Editing a nanobody against an actinomycete serine/threonine protein kinase

The target is a serine/threonine protein kinase from Actinomycetes, possibly a single domain of it.

Target sequence: MYDVCMTNNVDENWIEYRRDGDHERLGWIAPEGERFTVIDVLGVPRETFADWVEAEQYLDKLGLAYLSEPYELCVDDEWIPVRIVNASPSEIQVKSEDYGAIDAPIRTWTLPFPKPSTLRRAK

Starting nanobody, numbered sequentially along the chain: QLQLVESGGGLVQAGGSLRLSCTASGSISYLGWFRQGPGKEREFVASIFIRTGKTYYVDSVKGRFTISRDNAKNTLYLQMNSLKSEDTAVYYCAAVDSSSDGRLLHWGKGTRVTVSS

This is the structural model for those sequences.
């Protein structure tokens, strides 16, 4: 049973960036001509800069806190609330948001990397 | 651990030329040249993707600077022609280790270029 077409497809041009203190991967910086595009750990392009140092500073400031924010997943044409459980170049795992409901079933989904359009920030 | 050694910096008069070298201890997939002028942030100068040979240059050096390589010596060069005082900086090479899973950028120690008027 195939539920995700998974490839470890960090683009060959993506240069990994890790925080100095704890060596945690904050994302990638992709040289694109004379500019540098910042890519977050979900594989999503964020901003593009003229200089490498600016790209580093952006990732340091961005951190990883956005991974703990609420998201929504499109399932059968309906946006349902989810939380990110795991994010890596091979897959993104999310679980259903239960909002404290004790008897609600918990579902999980395995999604491809980079983040698909079926997964979005909740508002 | 990838090691990078720059050489070829020095003092040159405006209009002159220098060739910088960057020798890598291992296999690389990307090499960039960066420079840091007095009181300035480090900035991009030129780059090459090794597999494709594709090169890029910041506008201020296009037509004056050229990246070339000598695969036999695992060395890349930055030929700098028509030098201007604004090219005065410490020049760094930086490269991605193609044998590493992490694809991290490694930096050389730099070589100083001074362009006198």
């Amino acid at each position: 049973m195939y539920d995700v077409c998974m490839t470890n497809n960090v683009d060959e041009n993506w240069i990994e960036y890790r925080r100095d203190g704890d060596h945690e991967r904050l994302g990638w910086i992709a040289p694109e001509g004379e500019r540098f595009t910042v890519i977050d750990v979900l594989g999503v392009p964020r901003e593009t800069f003229a200089d490498w140092v600016e790209a580093e500073q952006y990732l340091d400031k961005l951190g990883l806190a956005y991974l703990s924010e609420p998201y929504e997943l499109c399932v059968d044409d309906e946006w349902i609330p989810v939380r990110i459980v795991n994010a890596s170049p091979s897959e993104i795992q999310v679980k259903s948001e239960d909002y404290g409901a004790i008897d609600a079933p918990i579902r999980t989904w395995t999604l491809p990397f980079p983040k698909p359009s079926t997964l979005r920030r909740a508002k | 651990q990838l090691q990078l050694v720059e050489s070829g910096g020095g003092l040159v008069q405006a209009g002159g030329s220098l060739r910088l070298s960057c020798t890598a201890s291992g296999s690389i997939s990307y090499l960039g040249w960066f420079r840091q002028g007095p009181g300035k942030e480090r900035e991009f100068v030129a780059s090459i993707f090794i597999r494709t040979g594709k090169t890029y240059y910041v506008d201020s050096v296009k037509g004056r600077f050229t990246i070339s390589r000598d695969n036999a010596k695992n060395t890349l060069y930055l030929q700098m022609n028509s030098l201007k005082s604004e090219d005065t900086a410490v020049y760094y090479c930086a490269a991605v280790d193609s044998s590493s899973d992490g694809r991290l950028l490694h930096w050389g120690k730099g070589t100083r270029v001074t362009v006198s008027s």

All structures and outcomes here are computed predictions, not experimental measurements.

1. What does p.Phe49Trp, in the binder's CDR2 loop, do? Result: it is predicted to strengthen binding and becomes the baseline, the design that further edits build on. Both rings rest against target Asn13 and Pro31, and the larger indole may cover them better. Elsewhere, binder Phe44 gains a backbone hydrogen bond to target Asp51, and binder Lys62 gains a salt bridge with target Glu34.

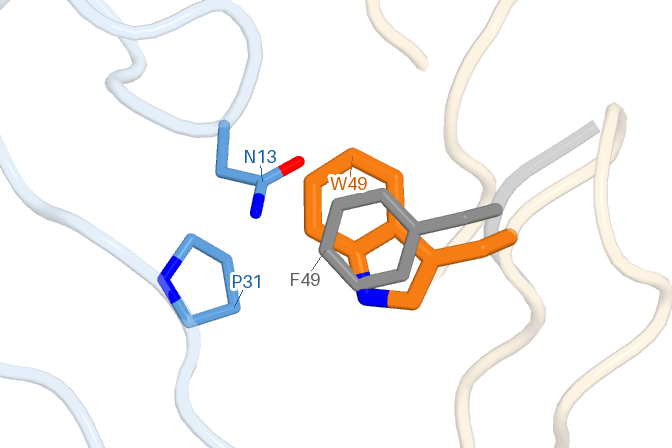
The p.Phe49Trp edit beside target Asn13 and Pro31, with the old side chain gray, the new one orange and target residues blue. Dashes in these pictures mark polar contacts in a single prediction; the text counts only contacts that most of the models share.

2. How does p.Tyr56Ala, just past CDR2, fare? Result: predicted binding is about the same, and the baseline stays. Tyrosine lies against target Gly33 and Glu34, whereas alanine reaches only Gly33. The ring's contact with Glu34 therefore seems to contribute little.

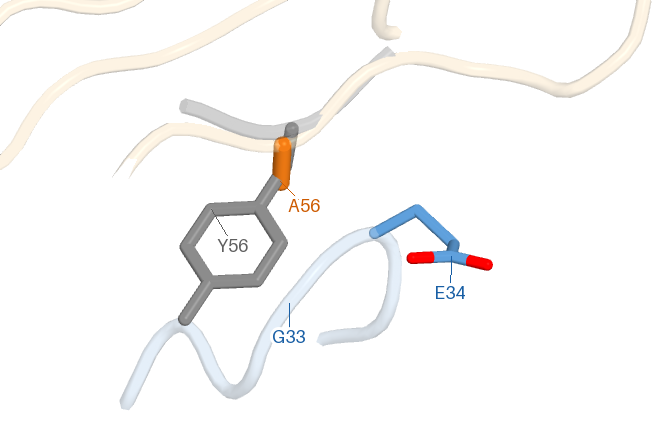
The p.Tyr56Ala edit beside target Gly33 and Glu34.

3. What happens when p.Tyr56Trp is paired with p.Arg103Lys in CDR3? Result: the pair greatly underperforms in silico and is dropped. In the baseline, binder Tyr56 meets target Gly33 and Glu34, while binder Arg103 lies against target Glu12 and hydrogen-bonds to the backbones of Asp11 and Glu16. The variant cannot be placed reliably. Added bulk at 56 or the loss of arginine's branched hydrogen-bonding group could be responsible.

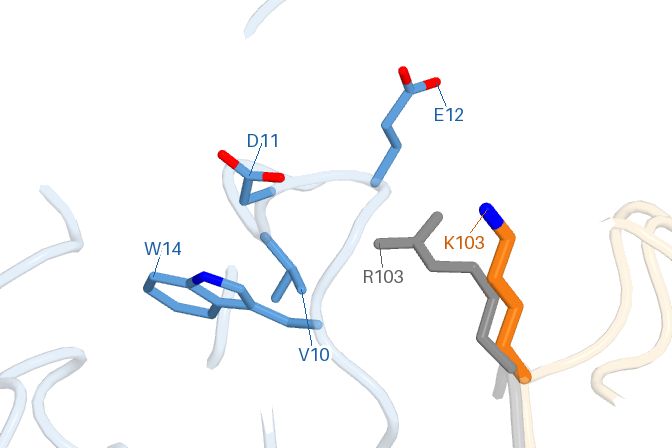
The p.Arg103Lys edit, overlaid on the baseline pose, with target Val10, Asp11, Glu12 and Trp14.

4. What follows from p.Lys54Asn in CDR2 with p.Leu104Val in CDR3? Result: the pair is predicted to stabilize the complex, and both edits enter the baseline. Position 54 has no lasting target contact before or after. Leucine at 104 touches target Glu16 and Arg18, and valine keeps only Glu16. Valine's preference for an extended backbone may suit its place beside a target strand, but this step cannot credit either edit alone.

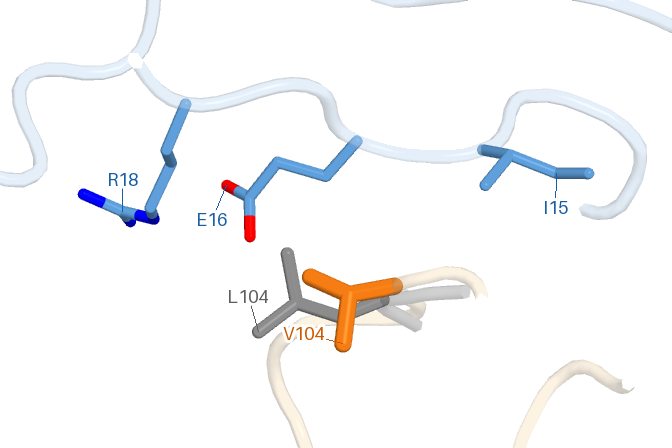
The p.Leu104Val edit near target Ile15, Glu16 and Arg18.

5. Does p.Leu31Val, at the end of CDR1, matter? Result: it performs about level with the baseline in silico and is not kept. Neither hydrophobic side chain makes a persistent contact with the target.

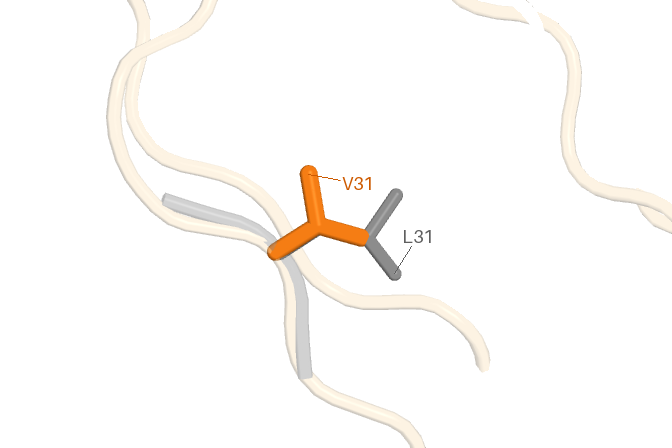
The p.Leu31Val edit, with no target residue near enough to draw.

6. What is the effect of p.Gly102Ser in CDR3? Result: predicted stability is essentially unchanged, so glycine stays. Glycine only grazes target Glu16, while serine hydrogen-bonds to it. The new bond may merely replace one that these polar groups would make with water.

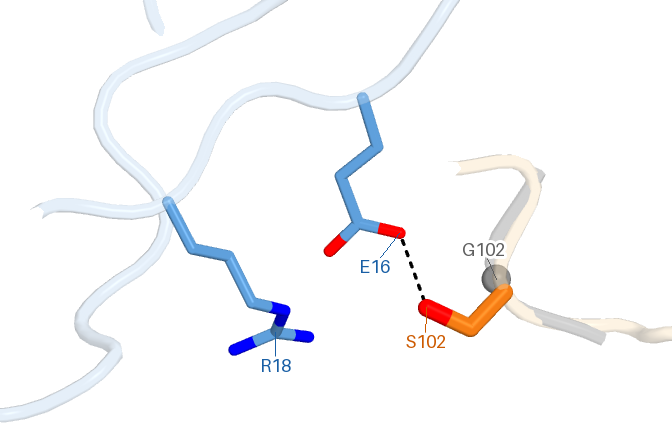
The p.Gly102Ser edit beside target Glu16 and Arg18.

7. How does the design respond to p.Arg51Asn in CDR2? Result: it roughly ties the baseline in silico, and arginine is retained. Arginine forms a salt bridge with target Glu12, whereas the shorter, neutral asparagine has no regular partner. That charge pair appears dispensable, as solvent-exposed ones often are.

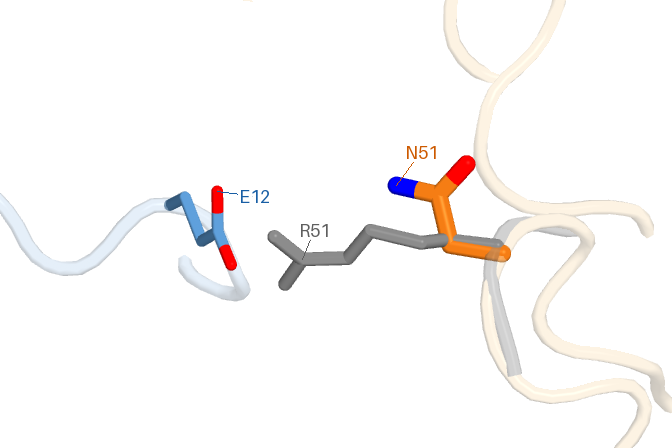
The p.Arg51Asn edit beside target Glu12.

8. What do p.Leu31Val and p.Gly102Ser do together? Result: they are predicted to weaken binding, and the baseline stands. Position 31 remains out of steady contact, and binder Ser102 again turns a glancing touch on target Glu16 into a hydrogen bond. The contacts do not explain why two separately neutral edits cost something in combination.

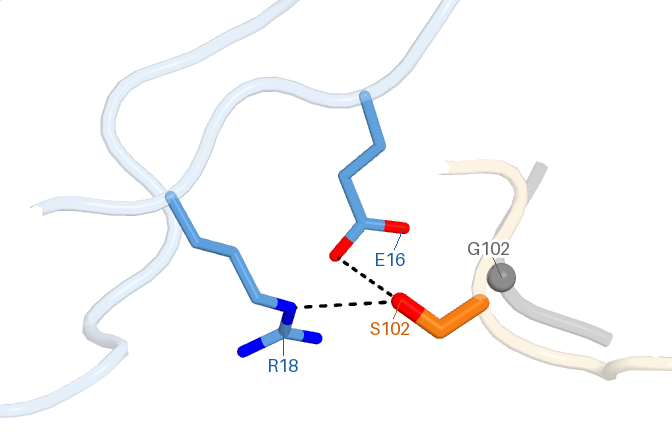
The p.Gly102Ser edit of this pair, with target Glu16 and Arg18.

9. What about p.Trp49Phe with p.Val96Pro, near the start of CDR3? Result: the pair is predicted to destabilize the complex severely and is discarded. In the baseline, binder Trp49 covers target Asn13 and Pro31, and binder Val96 meets target Ile15. The variant has no dependable binding position. Besides reversing step 1, it introduces a proline, which restricts the backbone and might distort CDR3.

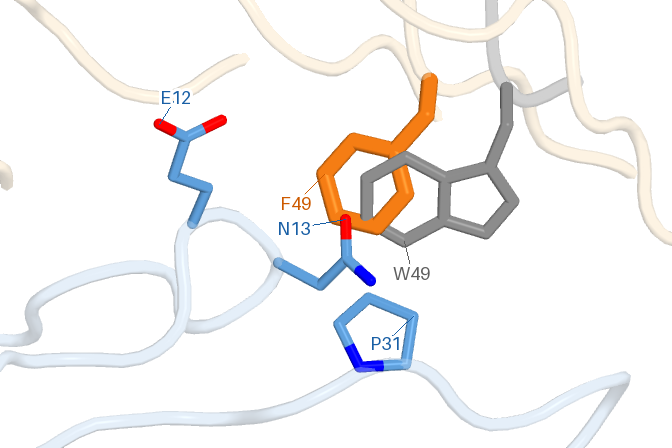
The p.Trp49Phe edit near target Glu12, Asn13 and Pro31.

10. How do the adjacent CDR3 edits p.Val104His and p.Leu105Ile fare? Result: they underperform by a wide margin in silico, and neither is kept. Binder Val104 ordinarily touches target Glu16, and binder Leu105 bridges target Ile15 and Trp52. The variant's placement is too uncertain to assign contacts. A polar ring at 104 or altered branching at 105 could upset this fit.

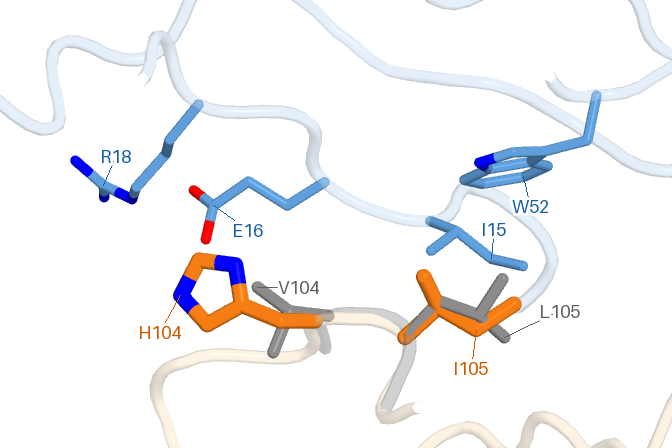
The p.Val104His and p.Leu105Ile edits, overlaid on the baseline pose, with target Ile15, Glu16, Arg18 and Trp52.

11. What comes of combining p.Ile28Leu and p.Leu31Val in CDR1? Result: the pair outperforms the baseline in silico, and both edits carry forward. Neither position has a sustained target contact before or after, so contacts offer no explanation. Repacking beneath the loop is one possibility. Since p.Leu31Val alone is neutral, the gain appears to need Leu28, either by itself or with Val31.

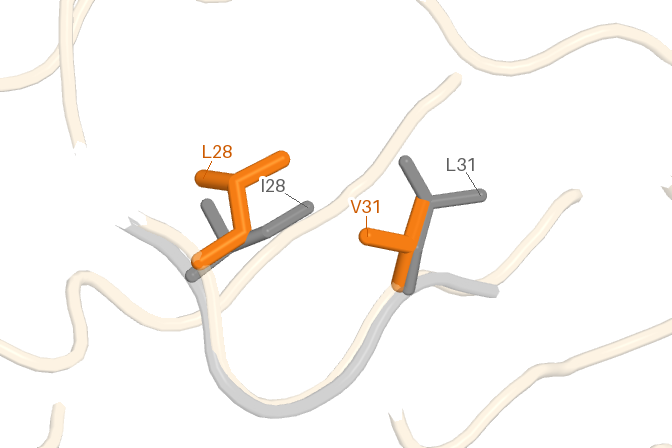
The p.Ile28Leu and p.Leu31Val edits, with no target residue near enough to draw.

12. What does p.Tyr30Trp in CDR1 do? Result: it is predicted to weaken binding sharply, so tyrosine stays. Tryptophan keeps tyrosine's contacts with target Ile15 and Pro31 and adds Trp52. However, binder Phe34, Phe44 and Trp107 lose their packing against target Phe36, Glu34 and Trp52, respectively. The larger ring may act as a wedge, holding the framework away from the target.

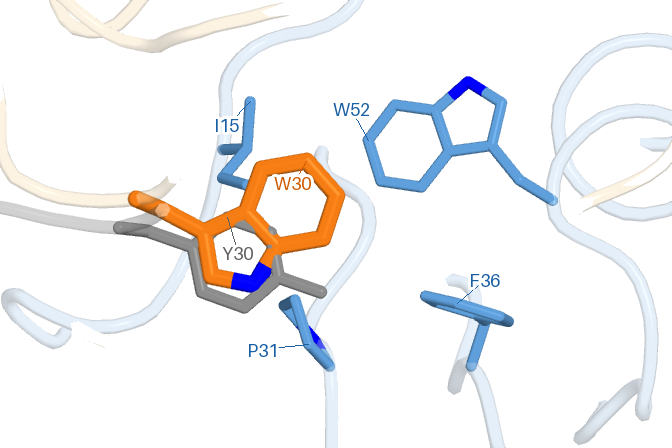
The p.Tyr30Trp edit among target Ile15, Pro31, Phe36 and Trp52.

13. How does CDR3 respond to p.Arg103Asn with p.Val104Leu? Result: the pair is predicted to destabilize the complex greatly and is set aside. Asparagine keeps arginine's hydrogen bonds to the target backbone at Glu12 and Glu16 and adds one at Trp14, but loses the packing against Glu12. Leucine only brushes target Ile15 and Glu16, where valine sits against Glu16. Looser packing at either position could contribute.

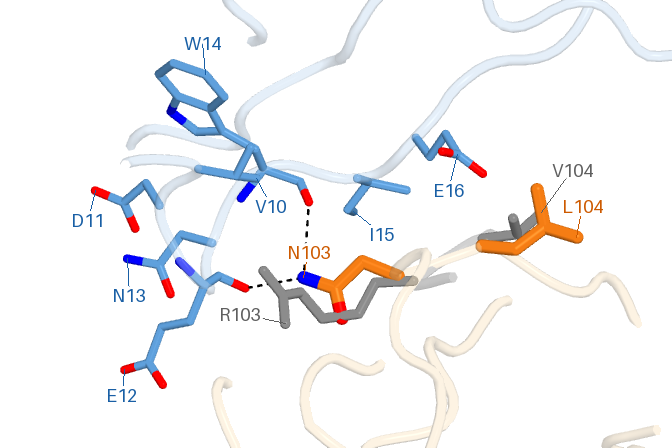
The p.Arg103Asn and p.Val104Leu edits along target Val10 through Glu16.

14. What happens with p.Ser47Tyr, at the edge of CDR2? Result: it underperforms heavily in silico, and the baseline is unchanged. Serine scarcely reaches target Gly33, while tyrosine presses against Pro31 and Gly33 and hydrogen-bonds to the Gly33 backbone. Meanwhile binder Phe34 loses target Phe36, and binder Phe44 loses target Glu34 and its backbone bond to Asp51. As in step 12, added bulk seems to displace more valuable contacts.

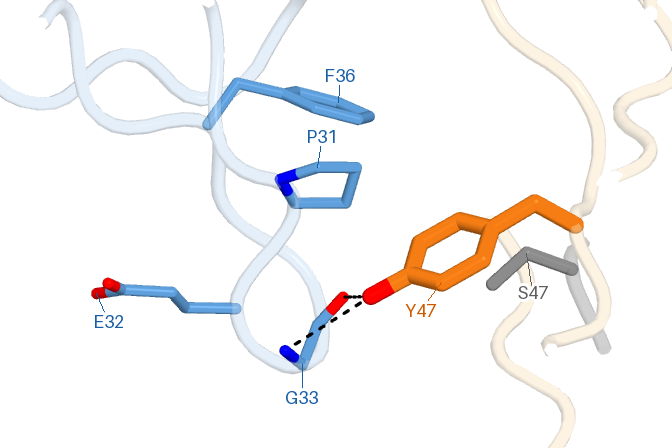
The p.Ser47Tyr edit near target Pro31, Glu32, Gly33 and Phe36.

15. What does p.Arg103Asn do alone? Result: it is predicted to weaken binding greatly and is not adopted. As in step 13, asparagine keeps the bonds to the target backbone at Glu12 and Glu16, adds one at Trp14 and gives up packing against Glu12. This edit is thus enough for a large loss. Arginine's length and positive charge probably suit this acidic loop better than an extra hydrogen bond does.

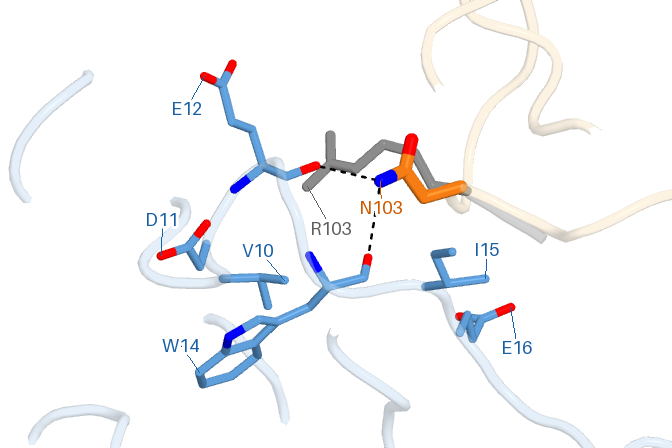
The p.Arg103Asn edit near target Asp11, Glu12, Trp14 and Glu16.

16. How do p.Tyr30Leu and p.Arg103Ser fare together? Result: they are predicted to destabilize the complex severely, and both are dropped. No trustworthy arrangement emerges for the variant. Leucine removes the ring that lies on target Ile15 and Pro31, and serine removes the long, charged chain against target Glu12. Either loss might matter, and this step does not separate them.

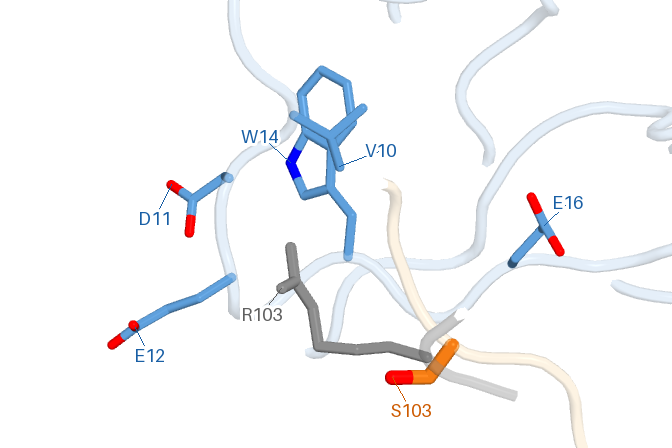
The p.Arg103Ser edit near target Asp11, Glu12, Trp14 and Glu16.

17. What is the effect of p.Tyr30Met with p.Trp49Leu? Result: the pair underperforms drastically in silico, leaving the baseline in place. Binder Tyr30 and Trp49 share target Pro31 and also touch Ile15 and Asn13, respectively, while the variant cannot be positioned with confidence. Aromatic faces stack well on proline, so losing both may remove an anchor, though each edit's share is unknown.

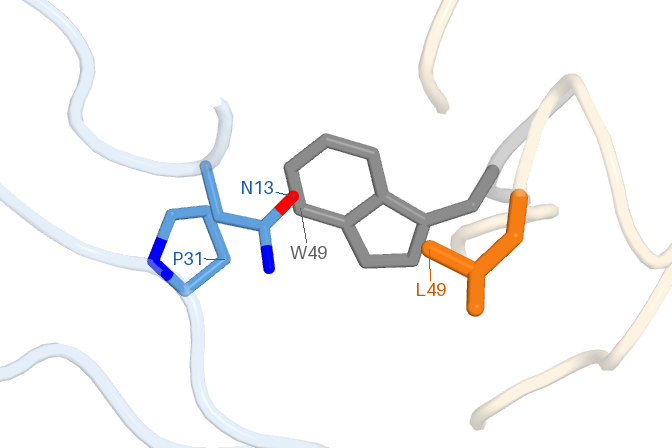
The p.Trp49Leu edit, overlaid on the baseline pose, with target Asn13 and Pro31.

18. What follows from p.Trp49Phe with p.Val104Leu? Result: restoring these two starting residues is predicted to weaken binding, and the baseline holds. Position 49 still meets target Asn13 and Pro31, and position 104 still meets target Glu16, so the contacts leave the loss unexplained. It agrees with steps 1 and 4 without isolating either edit.

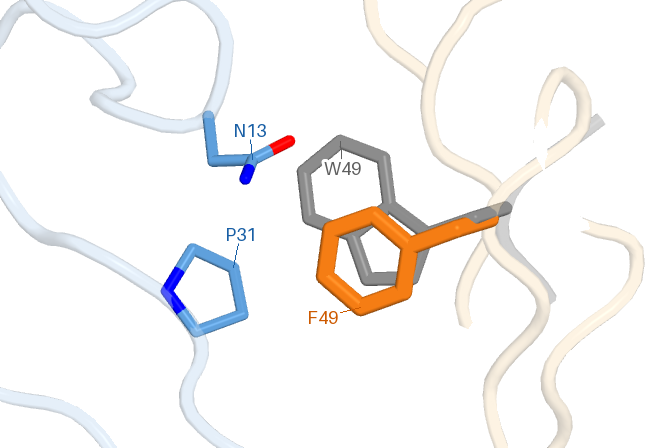
The p.Trp49Phe edit beside target Asn13 and Pro31.

The best design is the baseline from step 11, carrying p.Ile28Leu, p.Leu31Val, p.Phe49Trp, p.Lys54Asn and p.Leu104Val. It far outperforms the starting nanobody in silico, and its interface is predicted with moderate confidence.

Final sequence: QLQLVESGGGLVQAGGSLRLSCTASGSLSYVGWFRQGPGKEREFVASIWIRTGNTYYVDSVKGRFTISRDNAKNTLYLQMNSLKSEDTAVYYCAAVDSSSDGRVLHWGKGTRVTVSS

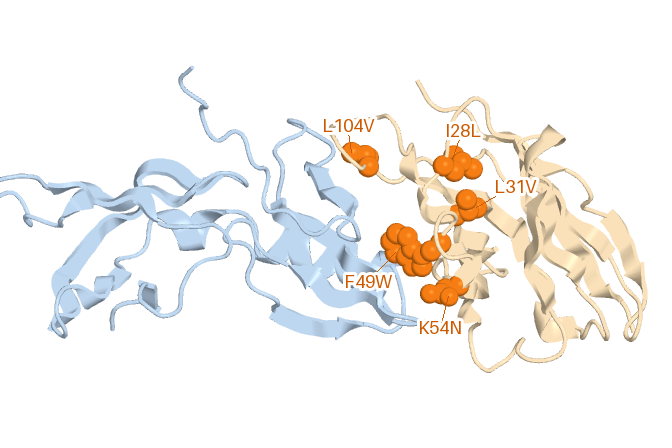
The final complex, with the target pale blue, the binder pale orange and side chains that differ from the start as orange spheres.

The predictions favor a binder that lays aromatic and aliphatic side chains across target Ile15, Pro31, Phe36 and Trp52. Around Pro31, they prefer tyrosine at binder position 30 and tryptophan at 49. Binder Val96 and Leu105 cover target Ile15, while binder Phe34, Phe44, Leu105 and Trp107 together cover target Phe36 and Trp52. These five binder residues are never edited alone, so their importance is inferred mainly from contacts.

Beside the target's acidic Asp11 and Glu12, the predictions favor arginine at binder position 103, with its backbone bonded to target Glu16. Binder Val104 is supported only in combination with other edits, as are Leu28, Val31 and Asn54, which lack steady target contacts. The ring of binder Tyr56 and the salt bridge of binder Arg51 each appear optional, and a hydrogen bond from position 102 brings no predicted gain.

The predictions disfavor tryptophan at binder position 30 and tyrosine at 47, where new contacts come at the expense of framework packing, and they disfavor asparagine at 103. On the weaker evidence of paired edits, they also discourage non-aromatic residues at 30 and 49, proline at 96, lysine or serine at 103, and histidine at 104 with isoleucine at 105.